# Minibinder substitutions against an Alba-like domain protein

The target was the DNA/RNA-binding protein Alba-like domain-containing protein from Zygosaccharomyces.

Target sequence: MSTVEYRNNETGLQLSNYSECLKFIQEHVVPDMLTGSIPNHEMSYRKVTKNDSIRRMIDRLQSESTPTICVFSYGPHIQKMLSILEIYTKTMYKENKSVKLHQWNKLNWFVNKVESCNELIHTRRRVPILVVIIERDDDQQTSKVQLESKGFTRQS

Starting binder sequence: NKAKELLEAINKLFERLAENPKALEILIKLHRKFVKFQALAVRNGEDEDEIVEEFSEGDRDYVKDLLSYFPGSDDGEIDSLLKSLQ

Co-folded model of the target and the binder:
């Protein structure tokens, strides 16, 4: 039996339930990481799982109307998320060479406590959560300072 | 094929990023080598999930740097793949 914790509190999540884990990240983890740095009406949110189609996700990202997109995933879903982000960026630059996109990355984690068949042995493994902020406008020094102060690093 | 096996090993490292978050940027750079085939498949309407990319000699430096962040865990599988790239 396993239990999933965030910030030392039990969440009631199962890691295999992608929709519940991603909902929790959007509702609790992302707000903790941003602490009101970007107004809600300026940000769209995109959950990613390993089963998502890259083409469909790029179409969704291109259709977002807000200047900032928050893209996030956890554990085994992170690789697909990074593929989508890289292809999205290249596609945008191919379509318009003067577009400026800035990517900011920050890790967080769940703790997964796994009880062995002998209940005297428990293992704790950290499961990564990756949160990425894409800024589509060259919005200035202010956004950069706010994201860096929250521990985000710019992707070079 | 060797590139597919290395991609699977890299996916395991993404799962371990919480153990060593400093590796994130290097892991992203290595992953970019796999992405260019996925990008081509997306443009051509092909199956984007089965693309395999060949590694160059320059990619070995990224993999060596990356492994320095993950000593001692499941290294046999990854180390074997690294040696196959030489």

Every structure and binding outcome described here was predicted by computation, and none was measured.

## L7Q/F14T

With L7Q/F14T, predicted affinity rose above that of the starting design. In the binder's first helix, Phe14 had rested against target Ile78, Gln79 and Leu82, whereas the smaller threonine reached only Ile78. Binder Leu7 had grazed target Gln79, and Gln7 found no lasting partner. Binder His31 also lost its hydrogen bond to Gln79. These losses did not explain the improvement. Both substitutions were carried forward, and this design became the incumbent.

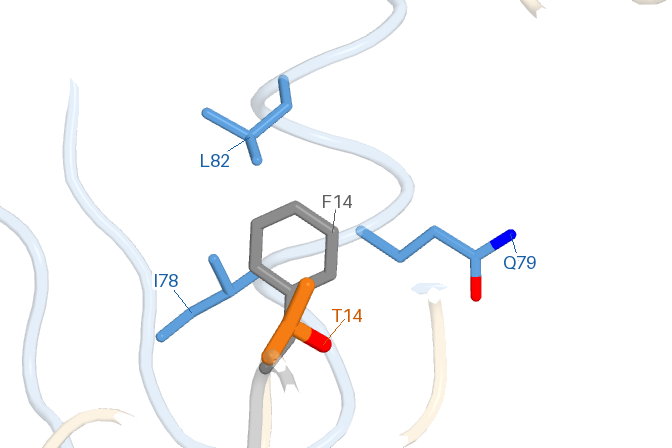
F14T, with the old side chain in gray, the new one in orange, and target Ile78, Gln79 and Leu82 in blue. These views use one predicted model apiece and draw its polar contacts as dashes; only those that persist from model to model count as bonds in the text.

## I10K/A18L

The I10K/A18L design was predicted to bind worse than the incumbent. Binder position 10 had no consistent contact in either form. Binder Ala18 had sat against target Arg126 and Pro128, while leucine reached Leu107, Trp109 and Arg126. The binder shifted and, despite gains elsewhere, its Leu17 left target Leu107, suggesting that the added bulk displaced neighboring contacts. Neither substitution was kept.

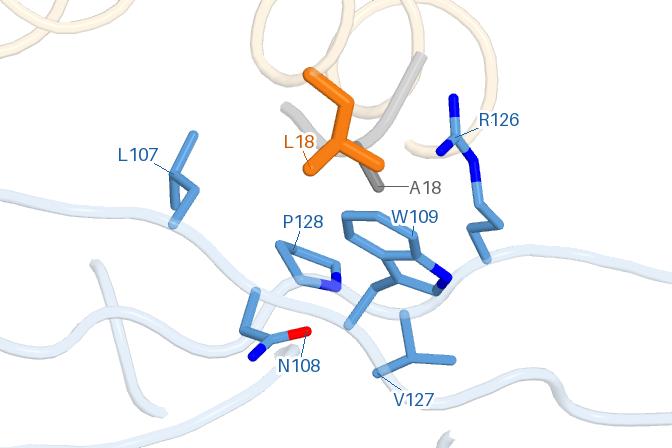
A18L beside target Leu107, Trp109, Arg126 and Pro128.

## A18P/H31V

Predicted affinity fell with A18P/H31V, leaving the incumbent in place. In the binder's second helix, His31 had hydrogen-bonded to the side chain and backbone of target Ser83. Valine cannot make those bonds and retained only the contact with target Leu82. Binder Pro18 merely brushed target Leu107, Trp109 and Arg126. Either the missing bonds or proline's tendency to distort a helix could have been responsible.

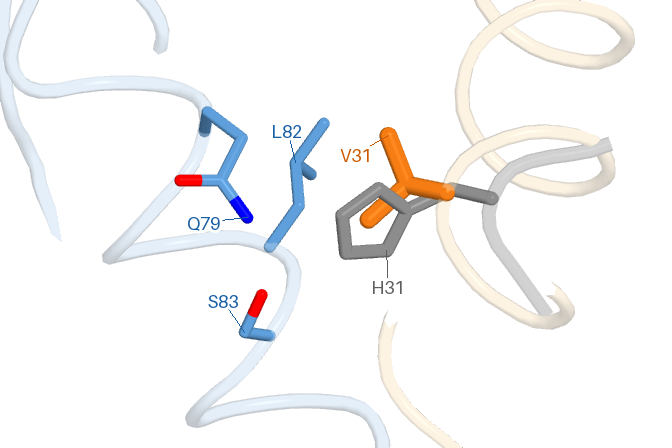
H31V with target Gln79, Leu82 and Ser83.

## E25Q/Y69F

E25Q/Y69F was expected to be a much weaker binder than the incumbent. Binder Glu25, in the second helix, had lightly touched target Ser156, and glutamine instead formed a hydrogen bond to target Gln155. Position 69, in the binder's fourth helix, made no sustained contact as tyrosine or phenylalanine. The contacts did not account for so large a decline, and the pair was dropped.

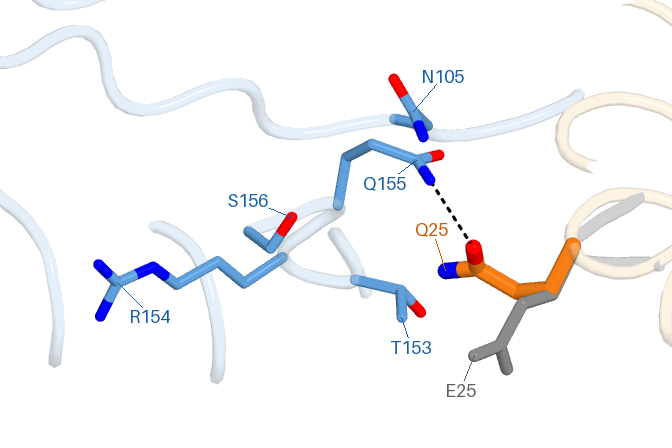
E25Q near target Asn105, Gln155 and Ser156.

## Q38N/R43L

For Q38N/R43L, predicted affinity was lower than the incumbent's. Binder Gln38, in the second helix, had hydrogen-bonded to target Ser83, and asparagine, one methylene shorter, apparently could not span the gap. Binder Arg43 had lacked a regular partner, and leucine only skimmed target Arg55. The lost bond was a plausible cause, though not an isolated one, and the incumbent stood.

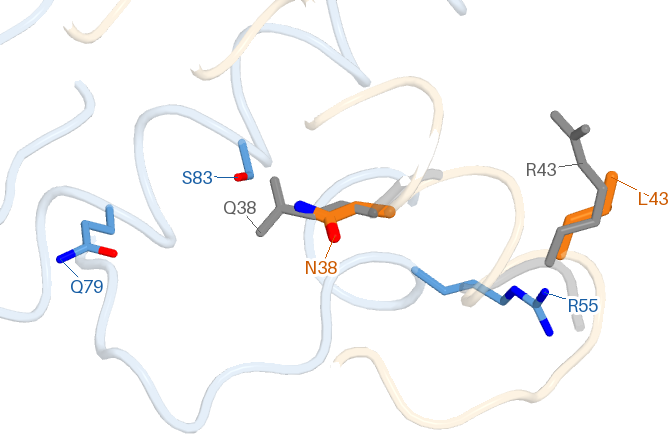
R43L and Q38N with target Arg55, Gln79 and Ser83.

## N11L/E19K

Predicted affinity decreased sharply with N11L/E19K, and the design was discarded. The binder could not be placed reliably, so its new contacts were unknown. In the incumbent's first helix, Asn11 lay against target Gln79, while Glu19 had no stable contact. Leucine may have suited the polar glutamine poorly, or the charge reversal may have disfavored an approach to target Arg126.

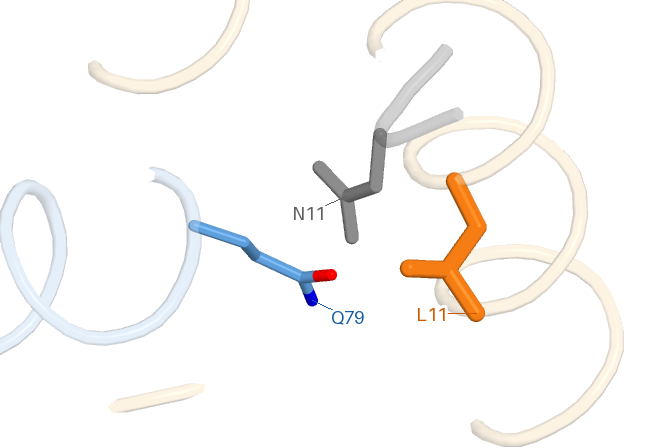
N11L beside target Gln79, with the variant overlaid on the earlier design's pose.

## R32K/V42I

R32K/V42I was predicted to bind worse, so the incumbent remained. Binder Arg32, in the second helix, had formed a salt bridge with target Glu86. Lysine stayed in contact but lost the bridge, suggesting that arginine's reach and geometry mattered as well as its charge. Binder Val42 had touched target Ile54, which isoleucine failed to do. The binder also moved, and its Gln38 lost the hydrogen bond to target Ser83.

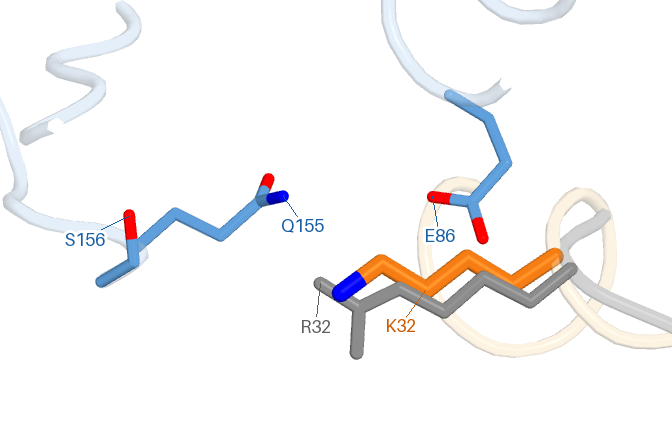
R32K with target Glu86, Gln155 and Ser156.

## E19K/I28V

With E19K/I28V, predicted affinity was far lower than the incumbent's. No dependable binding arrangement emerged, and neither substitution was retained. Binder Ile28, in the second helix, had leaned on target Leu82 and Gln155, and valine offered less nonpolar surface for that role. E19K had also appeared in N11L/E19K, which raised suspicion of the charge reversal without isolating it.

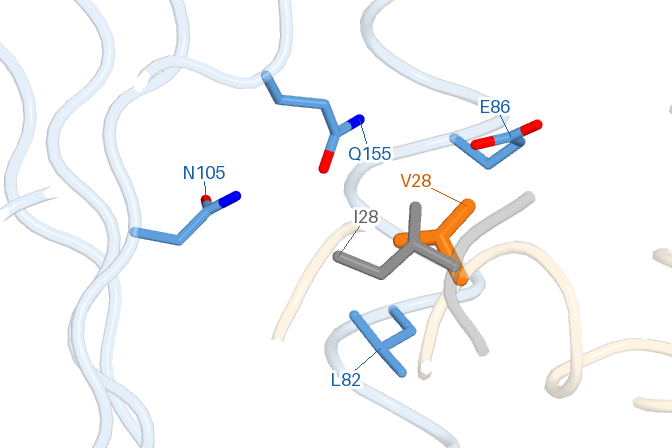
I28V among target Leu82, Glu86, Asn105 and Gln155.

## E25Y/V35T

Predicted affinity fell steeply with E25Y/V35T. The binder's position became uncertain, and the incumbent was kept. Binder Val35 had nestled against target Glu86 and Ile87, so threonine would have brought a hydroxyl into a partly nonpolar contact. Tyrosine replaced binder Glu25, which had only grazed target Ser156, with a bulky neutral ring. Either change might have unsettled the second helix's fit.

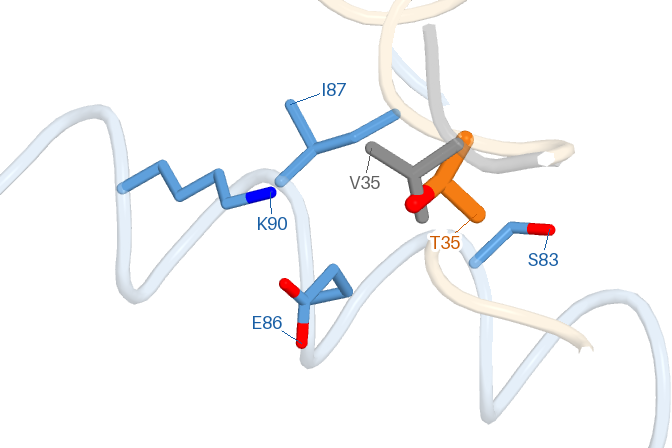
V35T near target Ser83, Glu86, Ile87 and Lys90.

## E15Y/L17F

The E15Y/L17F design was expected to be a far weaker binder and was set aside. In the incumbent's first helix, Glu15 met target Pro76, and Leu17 fitted against target Leu107 and Pro128. The aromatic replacements may have been too bulky for that surface, but the modelled complex was too uncertain to show this.

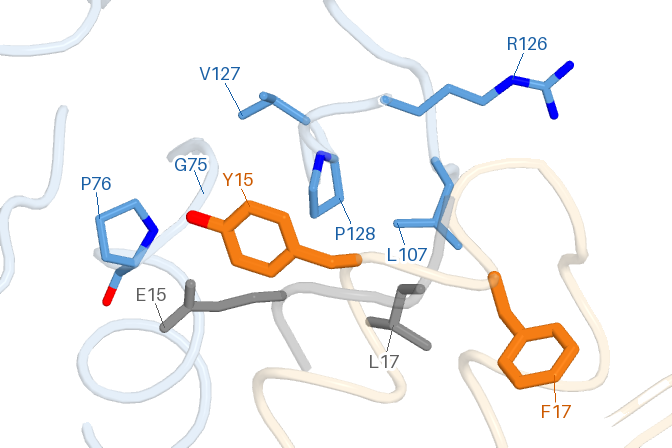
E15Y and L17F with target Pro76, Leu107, Arg126 and Pro128.

## L24M/V42T

L24M/V42T was predicted to bind much worse than the incumbent. Binder Leu24, early in the second helix, had contacted the target's strand residues Leu107 and Leu130. Methionine kept Leu107 but exchanged Leu130 for polar Asn105. Binder Thr42 lacked valine's contact with target Ile54, and in the shifted pose binder Gln38 no longer bonded to target Ser83. Poorer hydrophobic packing at both ends of the helix was a likely contributor, and the pair was not kept.

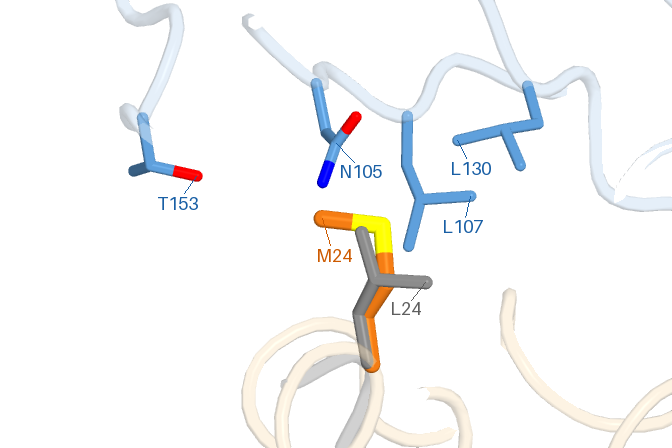
L24M beside target Asn105, Leu107, Leu130 and Thr153.

## K64R/L81F

Predicted affinity increased greatly with K64R/L81F. In the binder's fifth helix, Leu81 had made no persistent contact, but phenylalanine settled against target Ile87 and Lys90. An aromatic ring can cover both an isoleucine and the hydrocarbon stem of a lysine. Binder position 64, in the fourth helix, had no regular partner before or after, making L81F the likelier contributor, although it was never tested alone.

The pose changed as well. Binder Gln7 gained a hydrogen bond to target Gln79, binder Leu27 replaced Ile28 against target Leu82, and binder Arg32 came near the like-charged target Lys90. Binder Asn11 and Glu15 lost their contacts. In this arrangement the fourth helix lay on the target, with its Asp65, Leu66 and Tyr69 around target Ile54. The design became the incumbent, retaining L7Q/F14T.

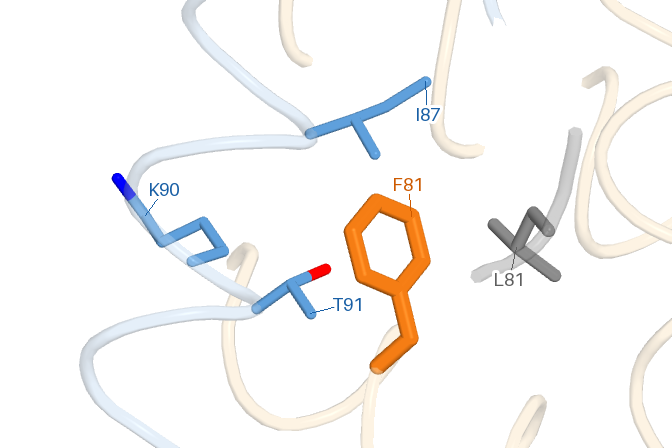
L81F with target Ile87, Lys90 and Thr91, the old binder overlaid on the new pose.

## A18L/S84A

Against the new incumbent, predicted affinity was much lower for A18L/S84A, and the pair was dropped. Binder Leu18 added contacts with target Leu107 and Trp109 and a backbone hydrogen bond to Arg126. However, the binder moved, separating its Leu17 from target Pro128 and its Tyr62 from target Gln79. Binder Ala84 also lost serine's contact with target Lys90. As in I10K/A18L, the leucine seemed to gain local contacts at the expense of the wider fit.

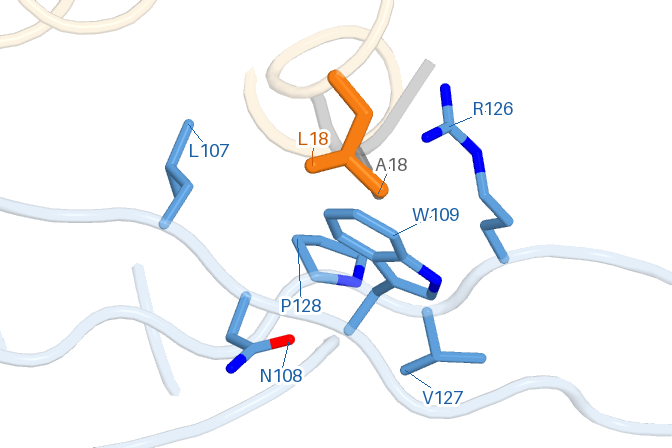
A18L among target Leu107, Trp109, Arg126 and Pro128.

## S80Q/S84W

S80Q/S84W was expected to be a much weaker binder, and the incumbent stayed. In the binder's fifth helix, Ser80 had touched target Lys94 and Ser84 had touched target Lys90. Neither replacement maintained a contact. Small polar side chains may have fitted beside these lysines more readily than glutamine or tryptophan could.

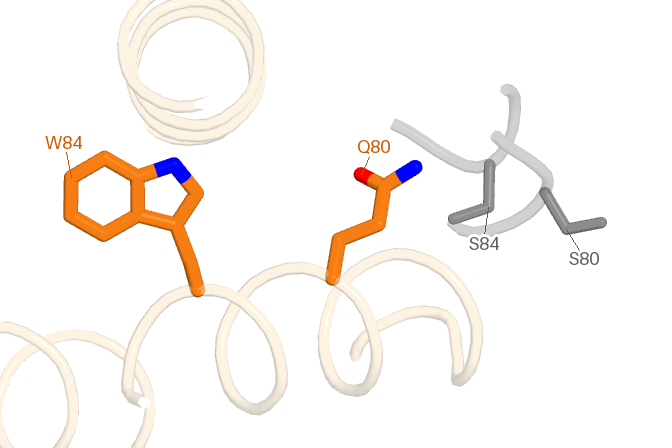
S84W and S80Q, with the old binder overlaid on the new pose and no target residue near enough to draw.

## E19L/E77D

Predicted affinity decreased greatly with E19L/E77D. The design had no trustworthy placement and was not adopted. In the incumbent, binder Glu19 had no fixed partner and binder Glu77 only brushed target Lys94, so direct contacts explained little. Every design lacking Glu19 had fared badly, hinting at a role in long-range attraction or helix stability, but each had carried another substitution.

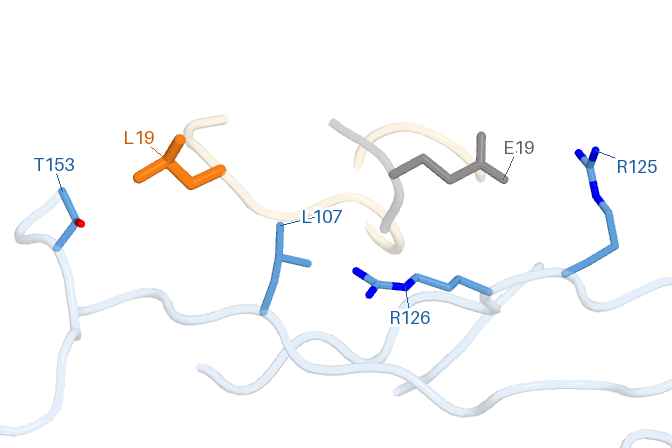
E19L near target Leu107, Arg125 and Arg126, with the variant overlaid on the earlier design's pose.

## I28S/R32E

The I28S/R32E design was predicted to bind far worse than the incumbent and was discarded. Its binding mode was unresolved. Binder Arg32 had formed a salt bridge with target Glu86, and glutamate would probably have turned that attraction into repulsion, even with target Lys90 nearby. Serine also removed most of the side chain with which binder Ile28 had met target Gln155.

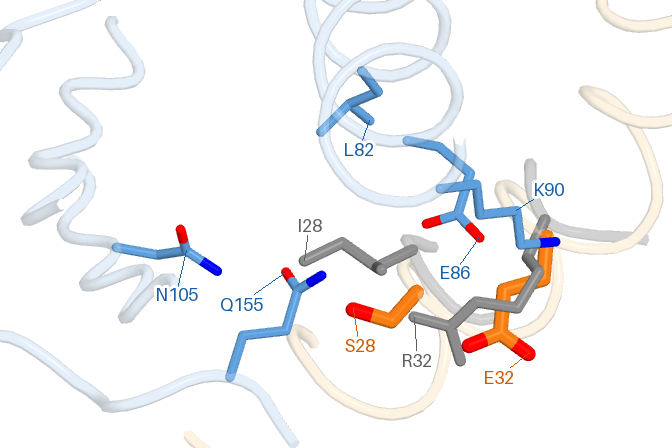
R32E and I28S with target Leu82, Glu86, Lys90 and Gln155.

## L24Y/L66I

With L24Y/L66I, predicted affinity fell far below the incumbent's. Binder Leu24 had sat against target Asn105, Leu107 and Leu130, where tyrosine may have been too large or polar. Binder Leu66 had contacted target Ile54, and β-branched isoleucine could have altered that fit or weakened the helix. No reliable complex emerged to distinguish these possibilities, and neither substitution was kept.

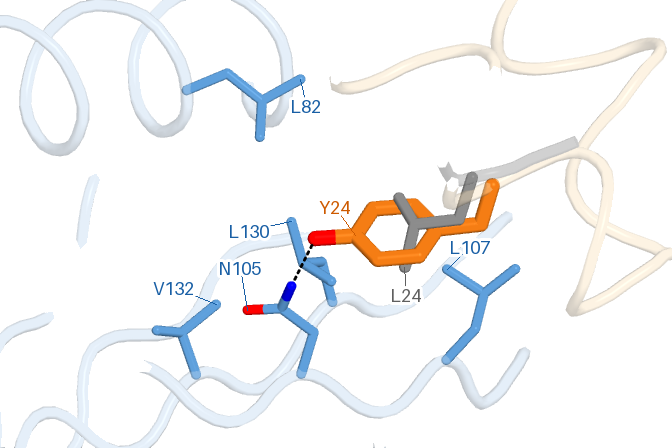
L24Y among target Leu82, Asn105, Leu107, Leu130 and Val132.

## L17F/L66M

L17F/L66M was expected to be a far weaker binder, leaving the incumbent unchanged. Binder Leu17 had lain against target Leu107 and Pro128, and binder Leu66 against target Ile54, but the variant could not be positioned with confidence. The same had happened in the other designs that altered either leucine. This suggested that shape mattered beyond hydrophobicity, although neither position was changed alone.

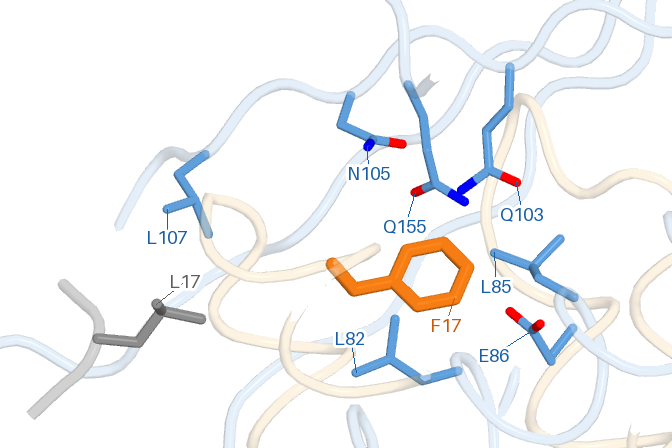
L17F with target Leu82, Asn105 and Leu107, the variant overlaid on the earlier design's pose.

## L7Q/F14T/K64R/L81F

The best design overall carried L7Q/F14T/K64R/L81F. It was predicted to bind far better than the starting design, and its interface was modelled with confidence.

Final binder sequence: NKAKELQEAINKLTERLAENPKALEILIKLHRKFVKFQALAVRNGEDEDEIVEEFSEGDRDYVRDLLSYFPGSDDGEIDSFLKSLQ

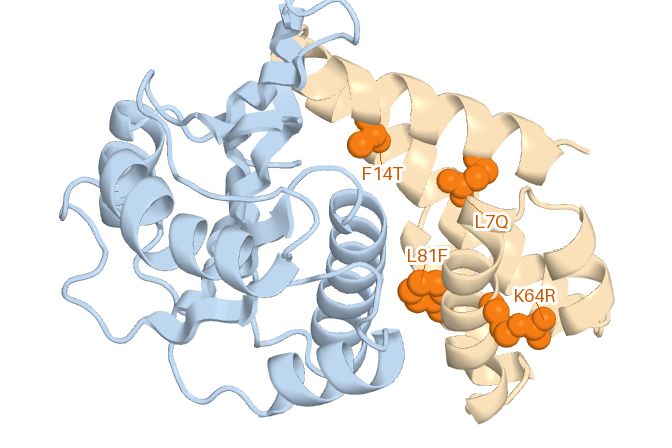
The whole final complex, with the target in pale blue, the binder in pale orange, and side chains that differ from the start as orange spheres.

Because substitutions came in pairs, preferences at single positions remained inferences. On the target's strand surface around Leu107, Pro128 and Leu130, the predictions favored aliphatic binder residues: leucines at 17 and 24 and a small alanine at 18. Along the target's helix, they favored a mixture of packing and polar bonds. Binder Leu27 covered target Leu82 and binder Phe81 covered target Ile87 and Lys90, while binder Gln7, His31 and Arg32 bonded to target Gln79, Ser83 and Glu86, respectively. Binder Ile28 met target Gln155, and small serines at binder positions 80 and 84 sat beside target Lys94 and Lys90.

The favored pose also used the binder's fourth helix. Its Leu66 and Tyr69 supplied hydrophobic surface for target Ile54, its Asp65 a negative charge for target Lys80, and its Tyr62 a hydrogen bond to target Ser83.

The predictions disfavored designs that enlarged binder positions 17, 18, 24, 80 or 84, shortened Ile28, reshaped Leu66, or removed the polar bonds of His31 or Arg32. They also argued for keeping binder Glu19 despite its lack of direct contact, and against adding local contacts at the cost of the surrounding fit.